# Tuning a minibinder against a methyltransferase

The surface this binder covers is mostly a face of β-strands, rich in aromatic and aliphatic side chains and edged by loops and short helical stretches. It belongs to a class I SAM-dependent methyltransferase from Enterobacter roggenkampii, possibly one domain of the protein.

Target sequence: SRCHRLNMKTYIINGSEVSRLSVAIQIDGEAQYDGIWCCASLLHVPSSELPAVMQKLADALKPGGVWYVSFKYGNGERVQGERRFTDLDEEGLRELLKAVPGVVINMLWMTKDNRPGRIEVWLNGTLRKEPINL

Starting binder, 91 residues: EDESLDEVYEELREILEEFDVDIDIEELASLLDDDDDDDFDEDDVAGHFEQNLRVLREMANNSESKSFRKAVAIIFALQYFYFMRQMARRQ

The two are predicted to dock like this:
Amino acid sequence: SRCHRLNMKTYIINGSEVSRLSVAIQIDGEAQYDGIWCCASLLHVPSSELPAVMQKLADALKPGGVWYVSFKYGNGERVQGERRFTDLDEEGLRELLKAVPGVVINMLWMTKDNRPGRIEVWLNGTLRKEPINL
Amino acid sequence: EDESLDEVYEELREILEEFDVDIDIEELASLLDDDDDDDFDEDDVAGHFEQNLRVLREMANNSESKSFRKAVAIIFALQYFYFMRQMARRQ
Repeated sequence: SRCHRLNMKTYIINGSEVSRLSVAIQIDGEAQYDGIWCCASLLHVPSSELPAVMQKLADALKPGGVWYVSFKYGNGERVQGERRFTDLDEEGLRELLKAVPGVVINMLWMTKDNRPGRIEVWLNGTLRKEPINL
Repeated sequence: EDESLDEVYEELREILEEFDVDIDIEELASLLDDDDDDDFDEDDVAGHFEQNLRVLREMANNSESKSFRKAVAIIFALQYFYFMRQMARRQ
């Protein structure tokens, strides 16, 4: 198992600039980014660590910023090959977000992978950092 | 092949122009090429990304805010290019 790595396809958007986030826990500062793209990256974070990782990313997001996340649809943690997965359904994501104040769900949707021999369901979401009104 | 990548770049350019996004797609492509973590084993995303692209495009088209639309369009473009790169690698 690669304990030291998060398979972090996490990319940050600032205006029209995009860069890759090397490790989510190394983010310094707040309200830096207009958008965050977490494509198949958070799903490799253990459940126990996920609230802290998401809090760091949420803190870095500007008010009104948008954050894309995806997970394989399900409940619980599993190991497949040398990879670990944290699966989430809608209820699981809503529960997780209770630990990430200031971030709300903009939209959730499910997608299906219909490759021959496989049927997989993904939970997708765009999250939004609430504007600071007072 | 090379023609496939040229087609991906052209489609991406058209999409970015549609949403008024001023981004250097060759720098974006280079950034995504440096991602050498291999997720091919269990995270084949072909069908997933195709459906996802439709949702993200509609979300950008229906947005009332220019800044939100721009950010969603960039997320769409990242997802589109990643999907097309994954398809090219598998051939």

Every structure and binding outcome here is computed, and none has been measured. Each design adds mutations to the incumbent, the best binder so far. Because they arrive together, explanations are inferences.

## 1. D39Q/E42Q/I74V

The binder's loop residue D39 forms a salt bridge with target R83, E42 grazes target R115, and I74, in helix 4, lies against target I13 and S16. Is this variant predicted to be a stronger or weaker candidate? Neither; it seems equivalent, so the incumbent stays.

Q39 trades the bridge for a backbone hydrogen bond to R83, and V74 keeps I13. The bridge appears dispensable here.

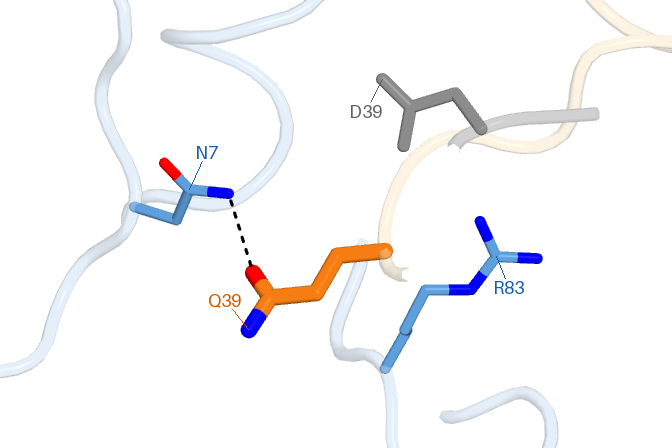
D39Q near target N7 and R83, with the old side chain gray, the new one orange and target residues blue. Here and below, any dashes link polar atoms that lie close in one sampled model; the text counts only contacts that most of the models share.

## 2. L31P/D39S/E42R

L31, in helix 2, rests on target Y11, V18 and S19, while D39 and E42 sit by target R83 and R115. Do these mutations improve predicted binding? No, it is far worse.

P31 and S39 only brush the target, and R42 makes no lasting contact. Proline may distort the helix as well as giving up leucine's packing.

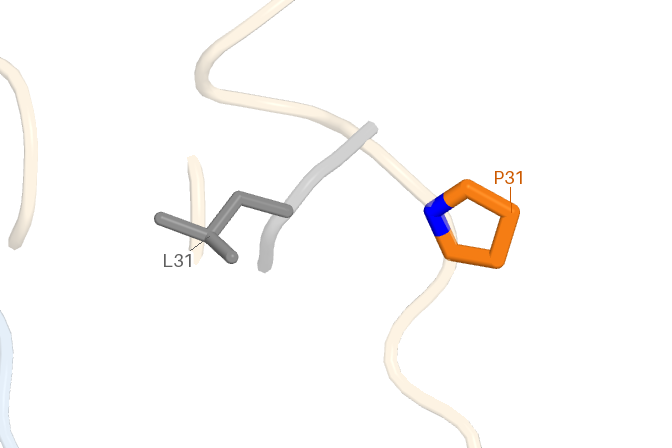
L31P, with no target residue near enough to be drawn.

## 3. D37I/E42M/H48N

D37 and E42 skim target K9 and R115; H48, in helix 3, hydrogen-bonds to target T111 and leans on W122. Is modelled binding better or worse? Neither, it should be similar.

The binder repositions, with I37 and M42 free and N48 just reaching target T111 and N114. The contacts do not explain why this costs so little.

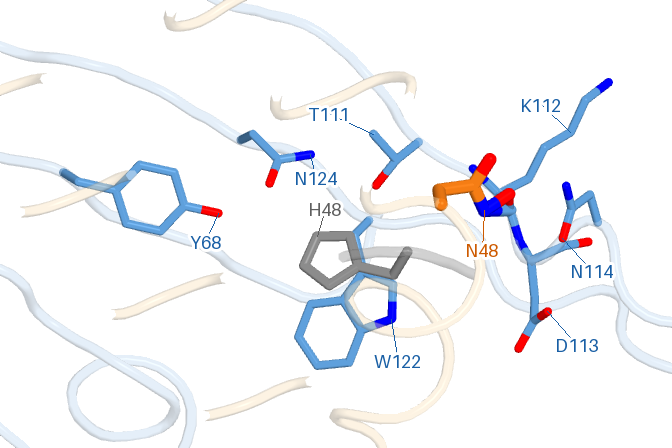
H48N among target T111, K112, N114 and W122.

## 4. L32I/D37E/H48Q

Loop residue L32 contacts target Y11, D37 skims target K9, and H48 holds target T111 and W122. Would we expect a stronger or weaker candidate? Neither; the starting design remains the incumbent.

I32 keeps Y11, and Q48 keeps the T111 hydrogen bond and W122 contact, so these replacements plausibly do the same jobs.

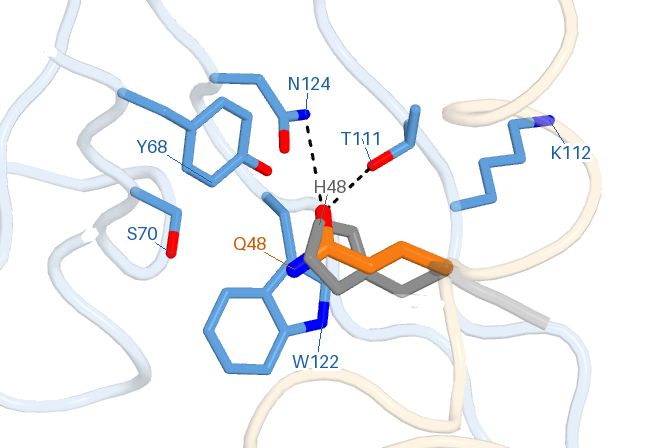
H48Q beside target T111 and W122.

## 5. L31E/D44S/L78I

L31 covers target Y11, V18 and S19, loop residue D44 sits near target D113, and L78, in helix 4, meets target V18 and W37. Does predicted binding improve? Yes, and this becomes the incumbent.

E31 hydrogen-bonds to the backbone of target R20, I78 keeps W37, and binder Y82 gains a hydrogen bond to Y11. S44 removes a clash of negative charges, which may also help.

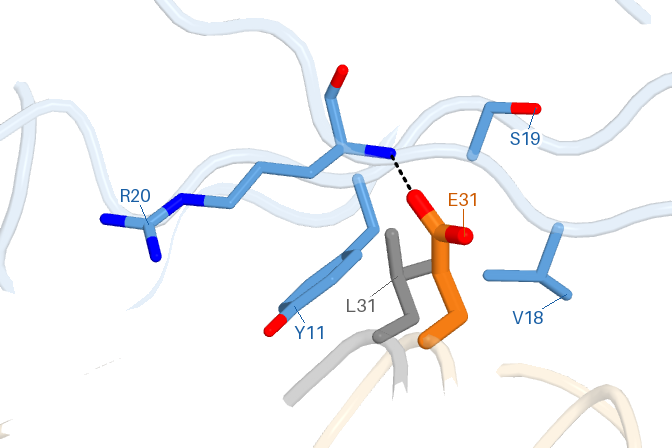
L31E beside target Y11, V18, S19 and R20.

## 6. E31L/N52F/I75W

E31 bonds to target R20's backbone. N52, in helix 3, hydrogen-bonds to target Y68, W109 and N124, and I75, in helix 4, nestles among target I13, W37, V66 and Y68. Is predicted binding better or worse? Far worse.

No reliable binding arrangement emerges. Phenylalanine cannot replace asparagine's hydrogen bonds, and tryptophan may overfill the space isoleucine occupies.

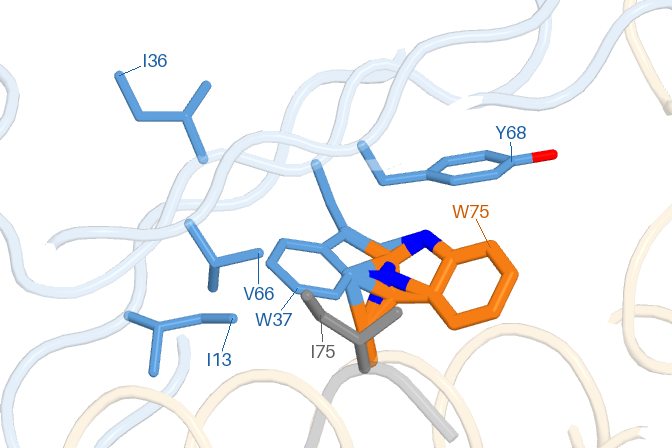
I75W with target I13, W37, V66 and Y68.

## 7. D22T/F40M/M59L

In the loops, D22 makes a backbone hydrogen bond to target S16 and F40 touches target C39. M59, in helix 3, spans target M107, W109 and T126. Is this a stronger or weaker candidate? Much weaker, the prediction says.

T22 loses the bond, M40 moves to target W122, and L59 misses T126. Several small losses may add up.

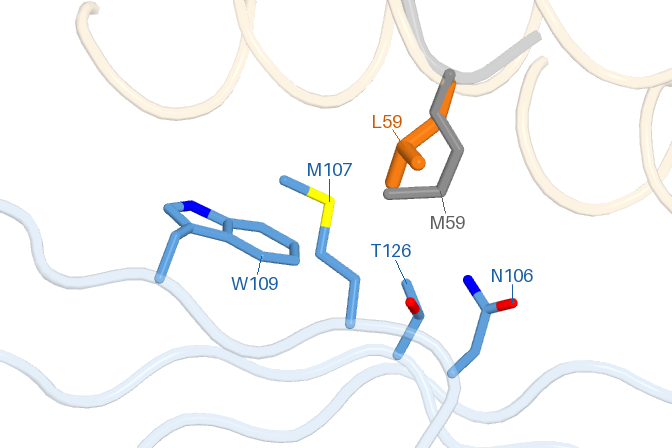
M59L near target M107, W109 and T126.

## 8. A46L/G47A/F68Q

In helix 3, A46 has no regular target partner and G47 grazes target K112. F68, in helix 4, lies on target V66, N106 and R128. Does computed binding go up? Yes, giving a new incumbent.

L46 stays free, A47 meets target D113, and Q68 keeps V66 while hydrogen-bonding to target G64's backbone. Binder S44 and H48 both gain hydrogen bonds to target E120. Replacing glycine may also steady the helix.

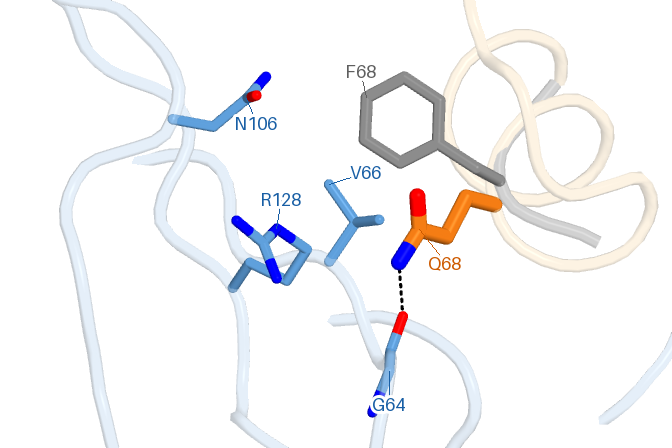
F68Q near target G64, V66, N106 and R128.

## 9. D35E/F40D/R54S

Loop residue D35 forms a salt bridge with target R20, F40 now skims target L6 and M8, and R54, in helix 3, is unengaged. Should the binder do better or worse? Worse, by the prediction.

None of the replacements holds the target. The binder shifts and, despite new salt bridges elsewhere, its S44 and H48 lose their bonds to target E120, a possible cause.

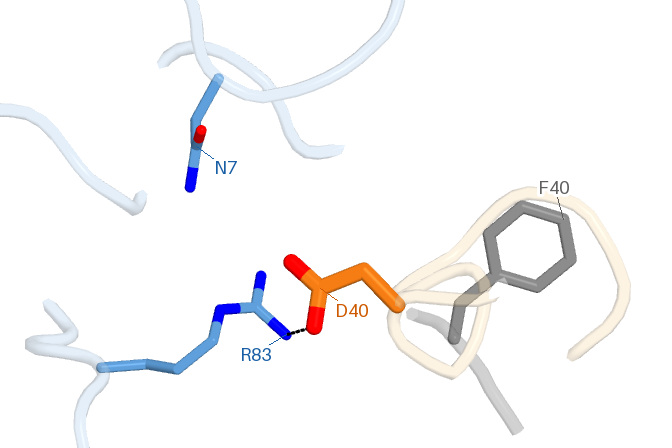
F40D near target N7 and R83.

## 10. S63E/Q79H/Y82M

Loop residue S63 is unengaged. In helix 4, Q79 touches target W37 and Y68, while Y82 lies against target W37 and hydrogen-bonds to Y11. Is the modelled candidate stronger or weaker? Weaker, it seems.

E63 bridges to target R128 and H79 hydrogen-bonds to W37 and Y68. But M82 loses Y11, and binder H48 loses its bonds to target E120 and W122. The losses apparently outweigh the gains.

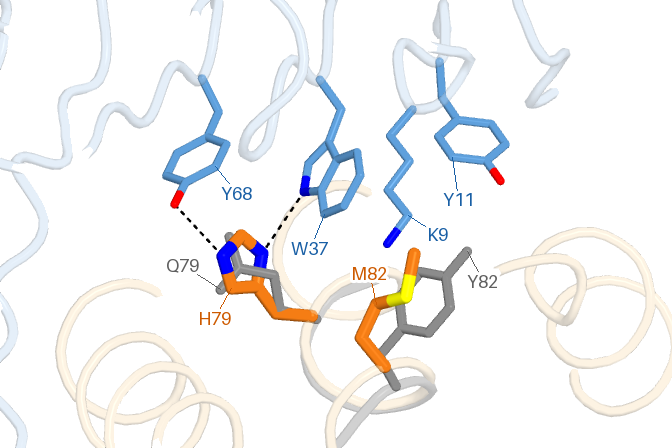
Y82M and Q79H near target Y11, W37 and Y68.

## 11. H48N/S67R

H48 now hydrogen-bonds to target T111, E120 and W122, while S67, in helix 4, has no consistent partner. Does this pair improve expected binding? No, it falls sharply.

R67 bridges to target D34, but the binder moves and N48 has only a backbone bond to target K112. H48N was tolerated in design 3, so either histidine matters more with its expanded network or arginine shares the blame.

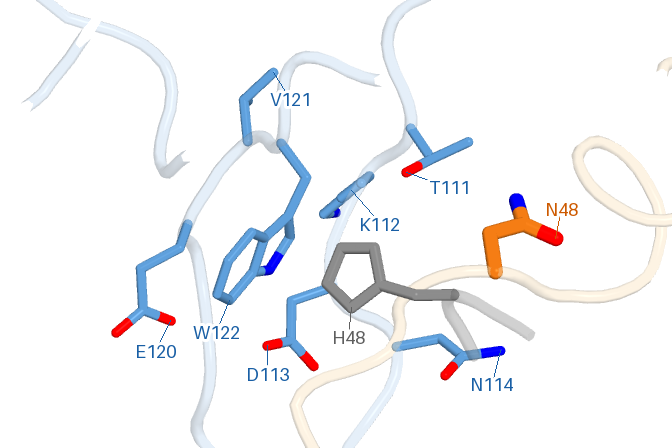
H48N near target T111, K112, E120 and W122.

## 12. F40Y/V72Y

F40 only brushes target L6 and M8, and V72, in helix 4, contacts target V66. Is binding predicted to be better or worse? Better, and this design takes over as incumbent.

Y40 settles against target C39, A40 and W122, its hydroxyl suited to a new hydrogen bond with target S70. Y72 extends to target T126, and binder D39 engages target H44 and R83. Tyrosine 40 may anchor the acidic loop, though either mutation could drive the gain.

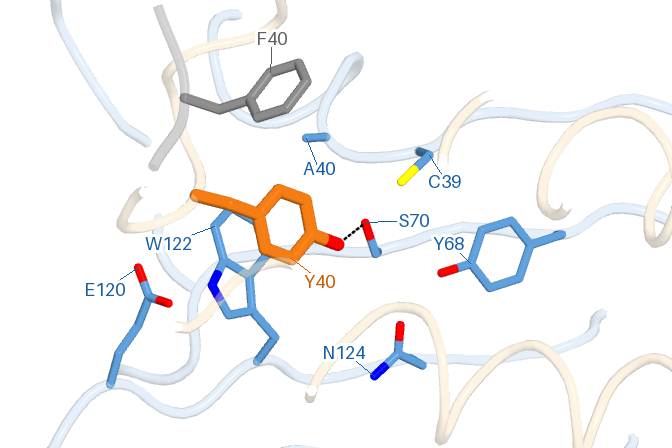
F40Y among target C39, A40, S70 and W122.

## 13. D33L/D38Y/I75L

In the loop, D33 bridges to target R20 and makes a backbone bond to Y11, while D38 grazes target R83. I75 fits against target I13, W37 and Y68. Is this a stronger or weaker candidate? Weaker, as modelled.

L33 lets go, Y38 merely skims target R118, and L75 loses Y68. Both lost charge pairing and altered side-chain shape could contribute.

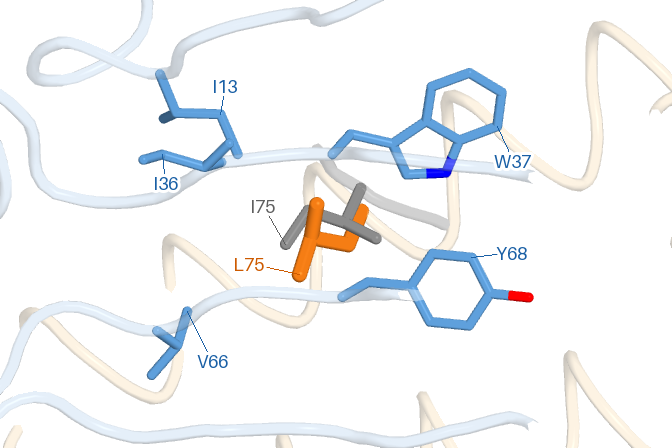
I75L near target I13, W37 and Y68.

## 14. Y40D/S67R

Y40 sits by target C39, A40, S70 and W122, and S67 now hydrogen-bonds to target D34. Does predicted binding improve? No, it worsens.

D40 turns to target R83, while binder D39 loses R83 and target H44. R67 bridges to D34 but approaches the positive target K62. The new bridges seem poor compensation for the aromatic ring.

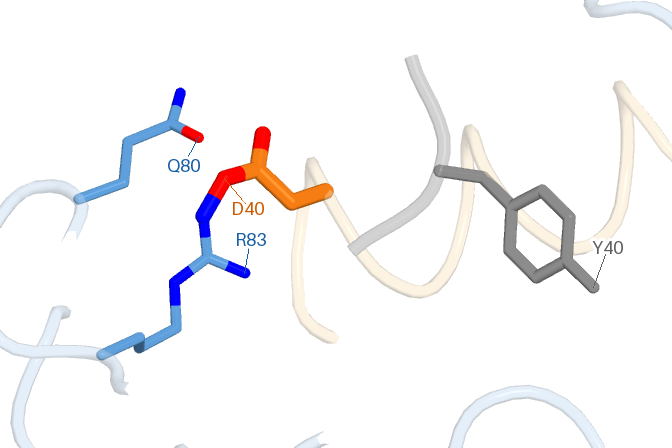
Y40D near target Q80 and R83.

## 15. E31D/D35E/Q79L

E31 bonds to target R20's backbone, D35 skims target N7 and M8, and Q79 hydrogen-bonds to target W37. Is computed binding better or worse? Worse, apparently.

The shorter D31 loses its bond, E35 is unengaged, and L79 touches W37 but cannot hydrogen-bond to it. Losing these polar links is the likely cost.

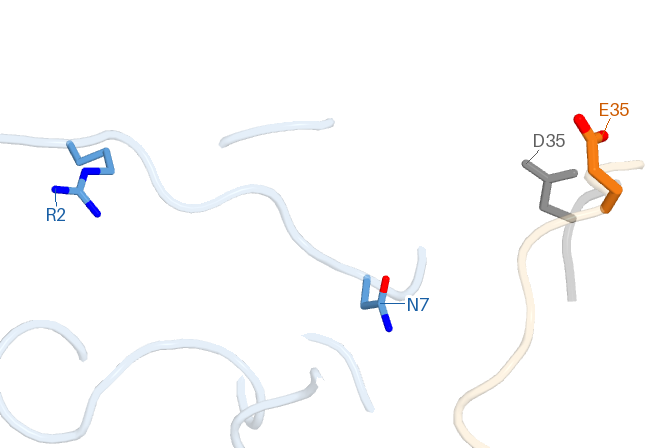
D35E near target R2 and N7.

## 16. V21M/Y40E/I74T

Loop residue V21 grazes target S16, Y40 occupies its site by target S70 and W122, and I74 touches target I13 and S16. Would we expect a stronger or weaker candidate? Far weaker.

M21 loses touch, E40 only brushes target R118, and T74 keeps just I13. Valine had that same reduced contact in design 1 without evident harm, so suspicion falls on losing tyrosine, or on threonine's polarity.

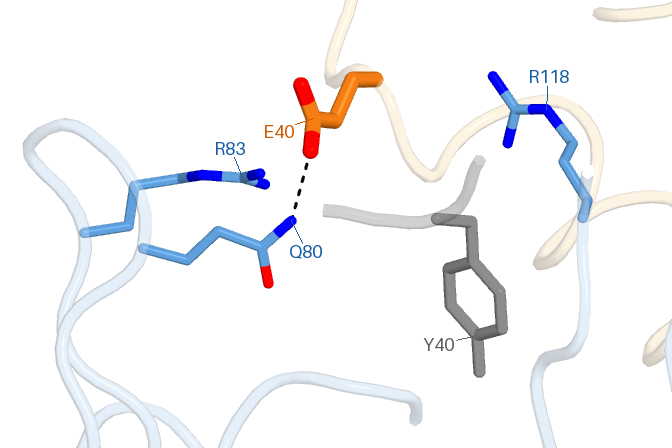
Y40E near target Q80, R83 and R118.

## 17. Y40W/H48S/S67A

Y40 hydrogen-bonds to target S70, H48 to target T111 and E120, and S67 to target D34. Does modelled binding go up? No, it drops.

All these bonds disappear. W40 relocates to target K9, W37 and C39, S48 retains only contact with T111, and A67 skims D34. A larger ring does not appear to stand in for tyrosine, though the other losses cloud the comparison.

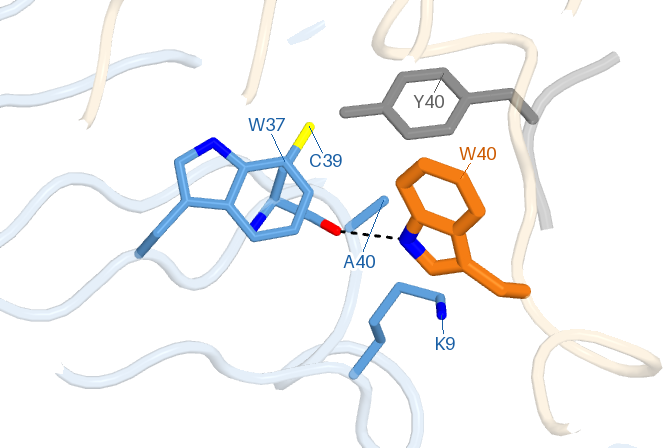
Y40W near target K9, W37, C39 and A40.

## What this target wants

The best binder is design 12, which carries L31E/F40Y/D44S/A46L/G47A/F68Q/V72Y/L78I. It is predicted to bind far better than the start, with a confidently modelled interface.

Final sequence: EDESLDEVYEELREILEEFDVDIDIEELASELDDDDDDDYDEDSVLAHFEQNLRVLREMANNSESKSQRKAYAIIFAIQYFYFMRQMARRQ

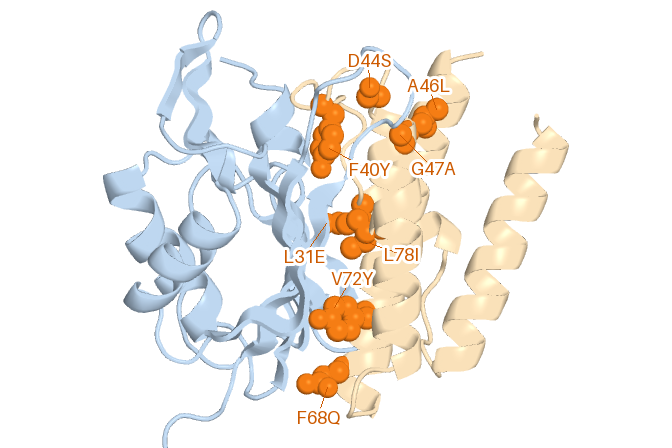
The final complex, with the target pale blue, the binder pale orange and the changed side chains as orange spheres.

The predictions favor a hydrophobic helix 4 face over target I13, W37, V66 and Y68, supplied by binder Y72, I74, I75 and I78. Helix 3 adds V55, L56 and M59 over target W109, Y68 and M107.

They also favor precisely placed hydrogen bonds, from binder E31 to target R20's backbone, Y40 to S70, H48 to T111 and E120, N52 to Y68, W109 and N124, Q68 to G64's backbone, Q79 to W37, and Y82 to Y11. Near the acidic target D113, they prefer a neutral serine at binder position 44.

Designs with proline at binder position 31, an acid at 40, arginine at 67, or bulky aromatics at 52 and 75 all fare worse in the predictions, although none of these mutations is tested alone. Extra salt bridges are no guarantee of improvement when packing and hydrogen bonds are lost to gain them.